Client: What is the starting design, and how does it sit on its target?

Consultant: It is a nanobody against an ABC-type dipeptide transporter. Its structures and binding effects are all computed rather than measured, and may be mistaken.

The target: MALLTLQDLHVSFHSPDRGCVEAVRGVSLQAQPGETLAVVGESGAGKSQLLHAVMGLLPRNARATGSVQFAGTQLLGQPAALLNRYRGSRIAMIFQDPMTSLNPLLTIGQQLTEVLTTHQHLKTPAARAKAIAMLEQVRINDASRRFDSYPHELSGGMRQRVMIAMALLCEPDLLIADEPTTALDVTVQSEIIALLQAIRRQREMAIVLITHDLPLAGGLCERIAVMQAGKVVEEGCVDTIFANPQHPYTQHLLSASRFAYACAPQQ

The starting nanobody: EVQLVESGGGLVQAGESLRLSCAASGSLSGVDYMGWYRQPPGKQREGVAAITHSGKLFYAESVKGRFAISKANAKNTVYLQMNSLRPEDTAVYYCKVLTYDHDYWGQGTQVTVSS

In silico complex, binder last:
């Protein structure tokens, strides 16, 4: 049984100077429980709008049609009250920039406990204990002290770990990661990827990764969907697609990457 | 090397307005947020307002509705419009820029609000 099912999803925007702009043009995708799926493509391919439609985060000038099902429940077009039963609990999202999720004026602890009191109705001592435990799980040294720290008192890598901790507090079934390592140096990127893999294996959590970084998709994900101009042009097992890409766009993306086996044609 | 230069502080009377500005000298990359902090006399430094890379705004409860933060795109400059000033707003105001790798602070500008 699929955990997430997109069927014929369309997303369009109304712009006064450009009219209707179609960002997602009939996308169908599935993710199984515990599965890792990469959605890849260049900037402007519709990747972020696809997942914003799943989370009910599209702006007012956007319209989405089709079907988005999570564990058999339709999410598309639902009121915020229904969506909030899933957002921040069963479905969590992490972003490229940790400060999309973190309030720079609050301590880490204040923000983490707010998630727990909002979604799990925990009292303050229990929320503090669970938040500190999660900081330890994402490998924050001296978690009790860091609980009282502000985001600016942490390194960039530590801020990313806190963002991940915040997303994981309610033990989601699905983590959507939107360009989570794009601005990172190679060492920090590797550490974050290893952390996500360890957490996924420990908890059987599915991950949908949005990225333009094909090596990252190959290292983290089991399946890949290649998006171009709002459409999925190729989908399959990562190893198969990387060894023998069929669509010209996929071949182009792989030839531009540093994978050693990319884009050798077969006759 | 990056330096932050604040301007716009001074002495005003309660109910008046001030506009602080902060410009970065040098090149910044990877800005996560820009903001303002203040240190009232005899008190610890506290956050006032912040604007993230994505444009999301944050305000301390004590200044909501009176202060407005904004930034000038492409210049790495952040502004704080302070309206309806009160004696309690008296403080040294510090500009702050956070990048992935670095935490930059300005030297501070004094704001004094007399009753």
């Amino acid at each position: 049984m699929a955990l997430l099912t997109l069927q014929d999803l369309h997303v369009s925007f109304h712009s006064p100077d450009r009219g209707c702009v179609e960002a997602v043009r009939g996308v169908s995708l599935q993710a199984q429980p515990g599965e890792t799926l990469a959605v890849v493509g260049e900037s402007g391919a519709g990747k972020s709008q696809l997942l914003h439609a799943v989370m009910g985060l599209l702006p007012r000038n956007a319209r989405a049609t089709g079907s988005v099902q999570f564990a058999g429940t339709q999410l598309l077009g639902q009121p915020a009250a229904l969506l909030n039963r899933y957002r921040g609990s069963r479905i969590a999202m992490i972003f490229q920039d940790p400060m999309t999720s973190l309030n720079p004026l609050l301590t880490i602890g204040q923000q983490l406990t707010e998630v727990l009191t909002t979604h799990q109705h925990l009292k303050t001592p229990a929320a503090r204990a669970k938040a500190i435990a999660m900081l330890e799980q994402v490998r924050i040294n001296d978690a009790s002290r860091r609980f009282d720290s502000y985001p600016h008192e942490l390194s960039g890598g530590m801020r990313q770990r806190v963002m991940i901790a915040m997303a994981l507090l309610c033990e989601p079934d699905l983590l959507i990661a939107d360009e989570p390592t794009t601005a990172l140096d190679v060492t920090v990127q590797s550490e974050i990827i290893a952390l996500l893999q360890a957490i996924r294996r420990q908890r059987e959590m599915a991950i949908v990764l949005i990225t333009h970084d094909l090596p990252l998709a190959g290292g983290l994900c089991e399946r890949i969907a290649v998006m171009q101009a709002g459409k999925v042009v190729e989908e399959g097992c990562v190893d198969t697609i990387f060894a023998n890409p069929q669509h010209p766009y996929t071949q182009h993306l792989l030839s531009a990457s540093r994978f050693a086996y990319a884009c050798a044609p077969q006759q | 090397e990056v330096q932050l230069v604040e301007s716009g502080g001074g002495l005003v009377q309660a109910g008046e307005s001030l506009r602080l500005s902060c410009a970065a000298s040098g090149s910044l990359s990877g800005v996560d947020y820009m903001g303002w902090y203040r240190q009232p006399p005899g008190k610890q430094r506290e956050g006032v307002a912040a604007i993230t890379h994505s444009g999301k705004l944050f305000y301390a409860e004590s200044v909501k509705g009176r202060f407005a933060i904004s930034k000038a795109n492409a210049k790495n400059t952040v502004y704080l419009q302070m309206n309806s000033l009160r004696p309690e707003d008296t403080a040294v105001y510090y500009c702050k820029v956070l990048t992935y790798d670095h935490d930059y602070w300005g030297q501070g500008t004094q704001v004094t609000v007399s009753s």

Numbering is sequential along each chain, not an antibody scheme. The binder's Tyr33, Ala50 and Phe58 gather around the target's Pro104. CDR3 lies against the target's His152 and reaches Gly156, Gly157 and Arg159, while Asp32 in CDR1 forms a salt bridge with that arginine. Each variant mutates the reference, meaning the best design so far.

Client: I need a binder at least as good as the reference. Does Asp103Leu clear that bar?

Consultant: No, it is predicted to fall short. In CDR3, Asp103 rests against the target's His152. With leucine, the binder cannot be placed reliably, which suggests that this spot prefers a polar group.

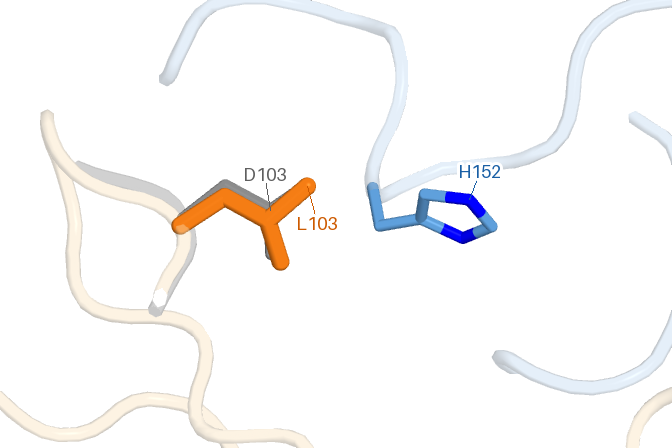
Asp103Leu beside the target's His152, with the old side chain gray, the new one orange and target residues blue. Dashes in these pictures mark polar contacts in a single prediction; the text counts only contacts that most of the models share.

Client: Any binding benefit from Phe58Trp/Leu98Glu?

Consultant: None; it is a large predicted liability. Phe58 in CDR2 covers the target's Asn103, Pro104 and Leu105, and Leu98 in CDR3 touches its His152 and Arg159. The variant's placement is uncertain. Either a bulkier ring or a charge replacing a hydrophobic contact could be responsible.

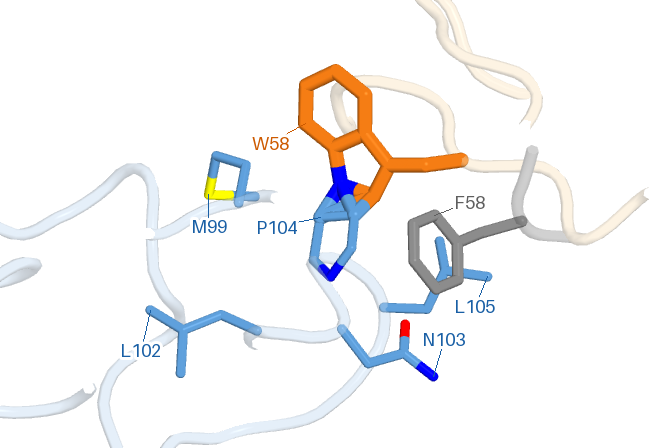
Phe58Trp with target residues Met99 and Leu102 to Leu105.

Client: Is binding worse or better with Val31Ile/Phe58Tyr?

Consultant: Better, as modelled, so this becomes the reference. Tyr58 keeps the phenylalanine's contacts and adds a hydrogen bond to the backbone of the target's Leu102. Position 31 in CDR1 has no lasting contact either way, so the new hydroxyl is the likelier cause, though it isn't tested alone.

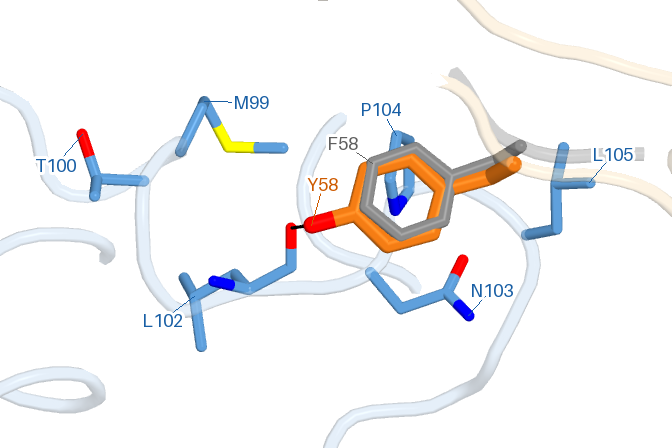
Phe58Tyr with target residues Met99, Thr100 and Leu102 to Leu105.

Client: Does Lys56Arg/Tyr100Leu at least match the reference?

Consultant: No, its predicted binding falls far short. Lys56 in CDR2 hydrogen-bonds to the target's Thr100 backbone. Tyr100 in CDR3 lies against the target's Gly156 and Leu184, with hydrogen bonds to Gly156, Gly157 and Arg159. No dependable binding position emerges afterward; leucine may fit the tyrosine's site poorly, but the arginine could contribute.

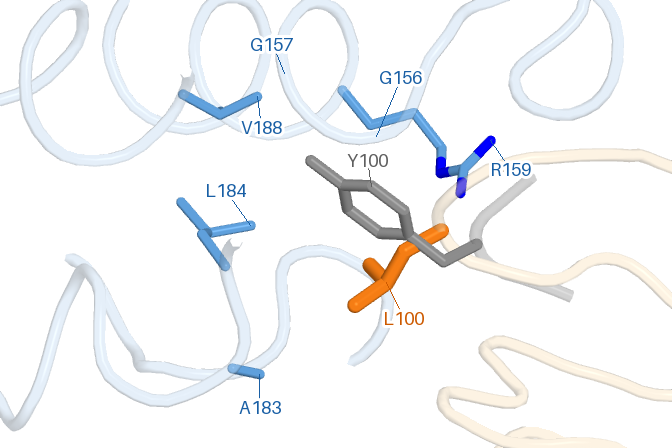
Tyr100Leu with target residues including Gly156, Gly157, Arg159 and Leu184.

Client: Does Thr99Ile/Asp103Gly bring any benefit?

Consultant: None; the computed penalty is large, and the arrangement becomes uncertain. In CDR3, Thr99 bonds through its backbone to the target's Arg159, and Asp103 now hydrogen-bonds to its His152. Glycine removes that side chain, while isoleucine might disturb the loop.

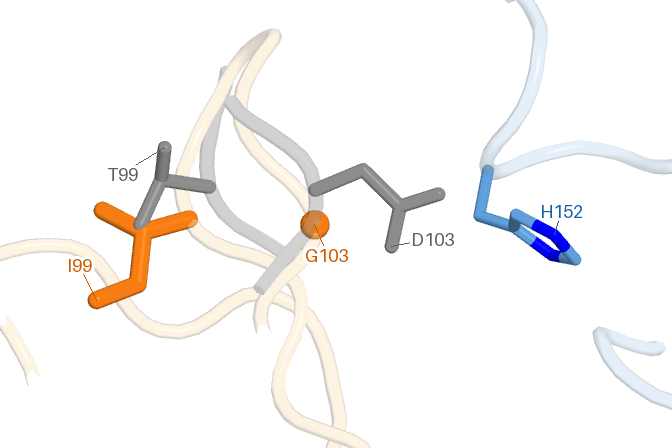
Asp103Gly and Thr99Ile with the target's His152.

Client: Worse or better with Asp32Gly/Ala50Val?

Consultant: Worse, by prediction, with no trustworthy placement. Glycine cannot supply Asp32's salt bridge to the target's Arg159 or its contact with Met99. In CDR2, valine may also crowd the target's Pro104 and Leu105, which Ala50 touches.

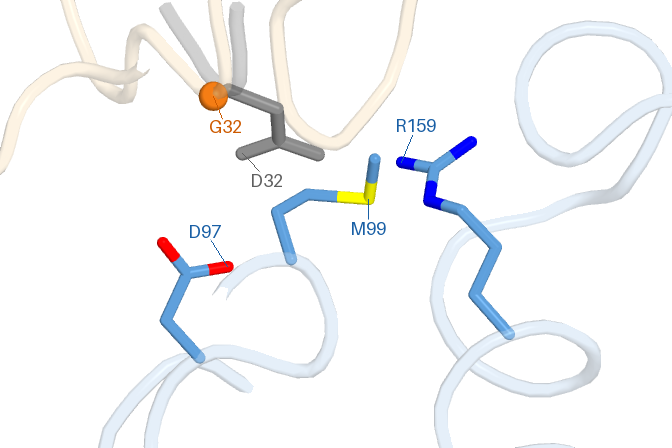
Asp32Gly with the target's Asp97, Met99 and Arg159.

Client: Does His53Thr/His102Asp clear the bar?

Consultant: Yes, it is predicted to surpass the reference, and replaces it. His53 in CDR2 only grazes the target's Asp97, and threonine makes no consistent contact. Neither residue at CDR3 position 102 engages the target. Tyr58 gains a hydrogen bond to the target's Met99 backbone, but the mutated residues' own contacts don't explain the improvement.

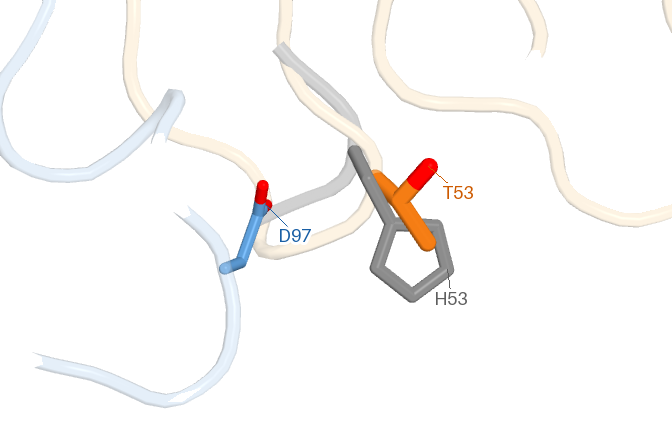
His53Thr with the target's Asp97.

Client: Any benefit from Tyr33Phe/Thr99Val?

Consultant: None; binding is expected to suffer greatly. Tyr33 in CDR1 sits against the target's Met99 and Pro104, and Thr99 makes its backbone bond to Arg159. Both mutations remove a hydroxyl, and the complex is no longer modelled with confidence. Those hydroxyls may help shape the loops; the earlier contacts don't settle it.

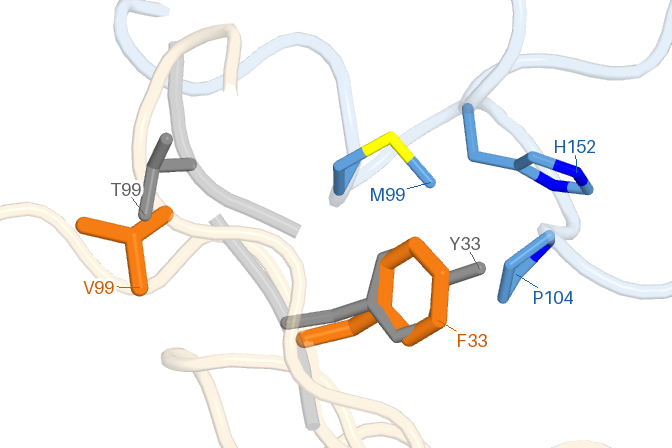
Tyr33Phe and Thr99Val with the target's Met99, Pro104 and His152.

Client: Is binding worse or better with Asp32Glu?

Consultant: Better in the prediction, making this the reference. Like aspartate, Glu32 pairs with the target's Arg159, touches Met99 and sits near the like-charged Asp97. Tyr58 loses its bond to Met99. The contacts show no obvious gain, though the longer side chain may reach the arginine more comfortably.

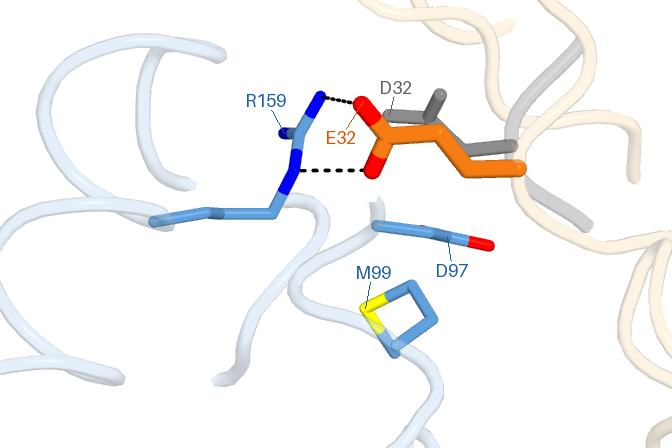
Asp32Glu with the target's Asp97, Met99 and Arg159.

Client: Is Tyr58Leu/Thr99Leu at least as good as the reference?

Consultant: No, it is computed to be far weaker, and its position is unresolved. Leucine replaces the flat ring covering the target's Asn103 to Leu105. Thr99, whose backbone holds the target's Arg159, again becomes hydrophobic. Either could be costly.

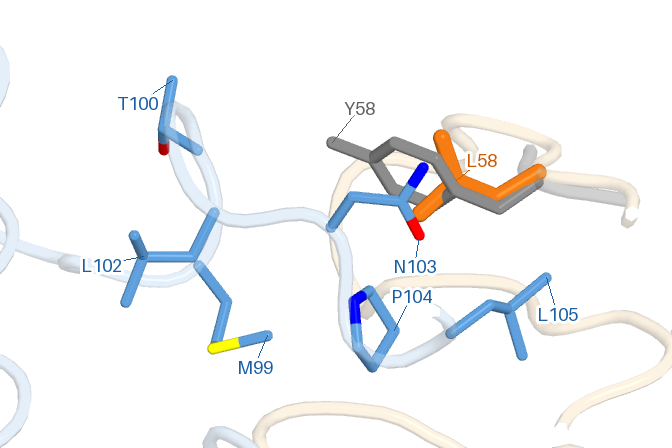
Tyr58Leu with target residues Met99, Thr100 and Leu102 to Leu105.

Client: Any binding benefit from Gly30Asn/Asp103Asn?

Consultant: Yes, a predicted benefit, and both mutations carry forward. The binder's Asp103 by now only brushes the target's His152, whereas asparagine rests against it and hydrogen-bonds to its backbone. An amide can donate a hydrogen bond, which may explain this. In CDR1, Asn30 adds a faint touch on the target's Leu184, which Tyr100 leaves, so credit may be shared.

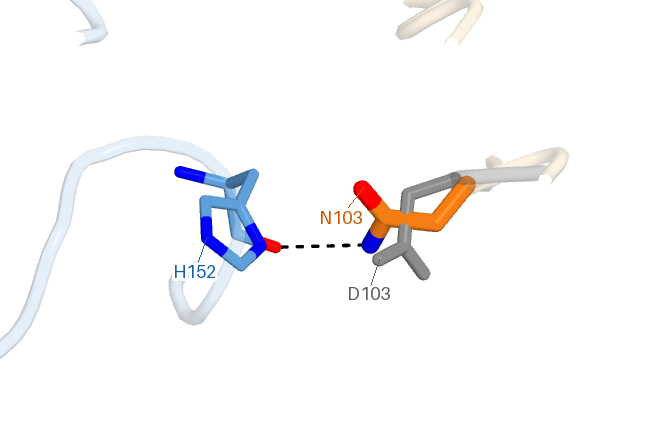
Asp103Asn with the target's His152.

Client: Worse or better with Asn30His?

Consultant: Neither; predicted binding is about the same, so the reference stays. Histidine sits more fully against the target's Leu184, and Tyr100 regains contact there. Extra contact at this edge apparently adds little.

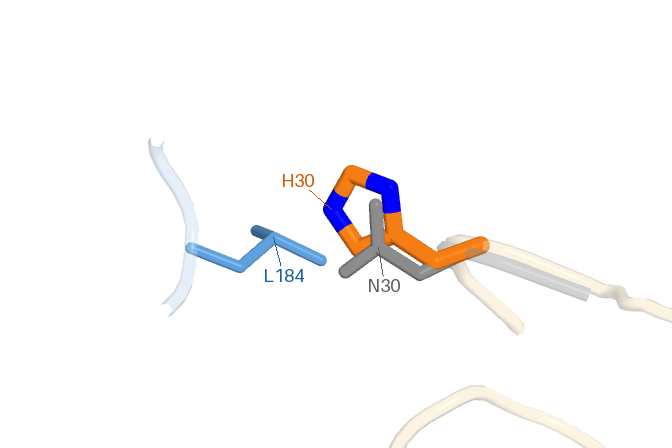
Asn30His with the target's Leu184.

Client: Does Thr53Ile/Asn103Arg clear the bar?

Consultant: No, it is predicted to miss by a wide margin. Binder position 53 skims the target's Asp97 before and after. Arg103 keeps the backbone bond to the target's His152 but loses the snug contact, although Ala50 gains one with Leu105. A long, charged side chain may fit poorly here, but the isoleucine isn't ruled out.

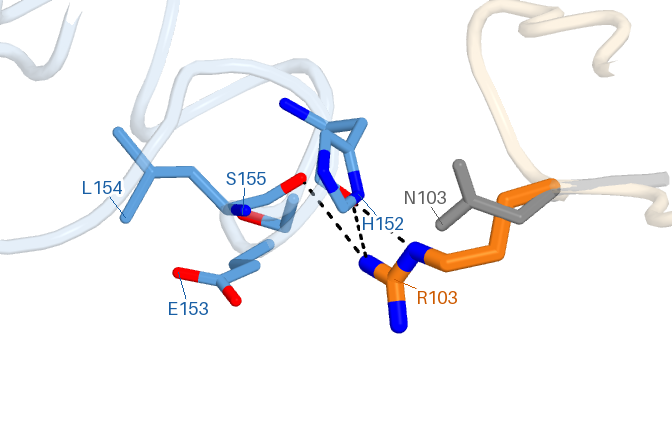
Asn103Arg with target residues His152 to Ser155.

Client: Is there any benefit from Tyr58Trp/Leu98Ile?

Consultant: None; it is a major liability in the model. Trp58 extends the tyrosine's footprint to the target's Ser101 and Leu102, and the binder's Tyr37 and Tyr100 gain contacts. But Ile98 keeps only His152, losing the target's Arg159. Tyr100 also loses its bond to that arginine, and Glu32 leaves Met99. Broader coverage seemingly cannot offset a looser hold on Arg159.

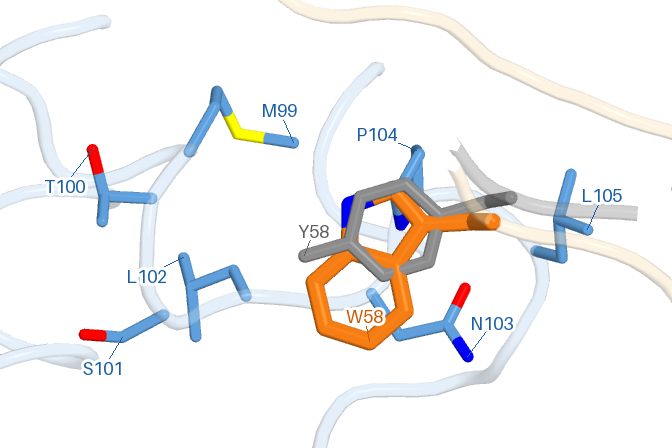
Tyr58Trp with target residues Met99 to Leu105.

Client: Is binding worse or better with Tyr33Leu/Tyr100Gly?

Consultant: Much worse, as computed. Leu33 keeps the target's Pro104 but loses Met99. Gly100 retains only the backbone bond to Arg159, giving up the tyrosine's contacts with the target's Gly156, Gly157 and Asp185. Glu32, Ala50 and Thr99 lose contacts too, and gains by Tyr37 and Tyr58 evidently don't compensate.

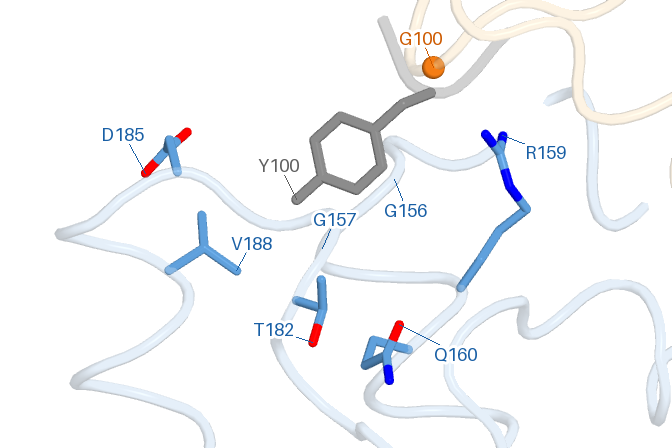
Tyr100Gly with target residues including Gly156, Gly157, Arg159 and Asp185.

Client: Does Glu32Leu/Lys96Ser match the reference?

Consultant: No, expected binding falls far below it. Leu32 still touches the target's Met99 and avoids the like charge at Asp97, but forfeits the Arg159 salt bridge. In CDR3, Ser96 loses lysine's contact with the target's His152. The binder's Thr99 and Asn103 also lose their hydrogen bonds, suggesting the loop loosens.

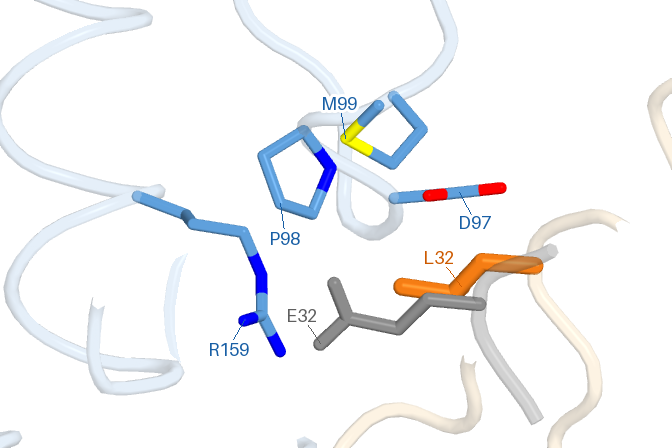
Glu32Leu with the target's Asp97, Pro98, Met99 and Arg159.

Client: Which design comes out best overall?

Consultant: The one carrying Gly30Asn/Val31Ile/Asp32Glu/His53Thr/Phe58Tyr/His102Asp/Asp103Asn. It is predicted to bind far better than the start, with a confidently modelled interface.

Its sequence: EVQLVESGGGLVQAGESLRLSCAASGSLSNIEYMGWYRQPPGKQREGVAAITTSGKLYYAESVKGRFAISKANAKNTVYLQMNSLRPEDTAVYYCKVLTYDDNYWGQGTQVTVSS

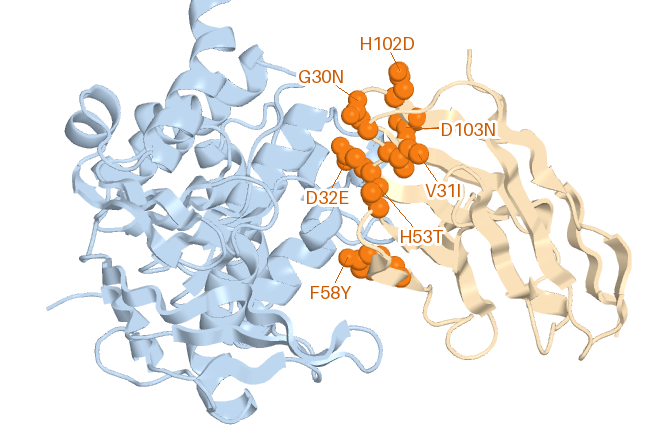
The final complex, with the target pale blue, the binder pale orange and side chains differing from the start as orange spheres.

Client: So what does this target want from a binder?

Consultant: The predictions favor holding three areas. At the target's Arg159 and nearby glycines, they favor an acid at binder position 32, glutamate over aspartate, along with Leu98, Thr99 and Tyr100. Across the target's Met99 to Leu105, they favor tyrosines at 33 and 58, a small residue at 50, and Lys56 reaching the backbone. At the target's His152, they favor Lys96 and a compact polar residue at 103, asparagine in the best design. Binder position 30 accepts asparagine or histidine.

They argue against removing the acid at 32, hydrophobic replacements for Thr99, smaller residues at 100, tryptophan or leucine at 58, and leucine, glycine or arginine at 103. Most of those warnings come from paired mutations, so individual blame remains uncertain.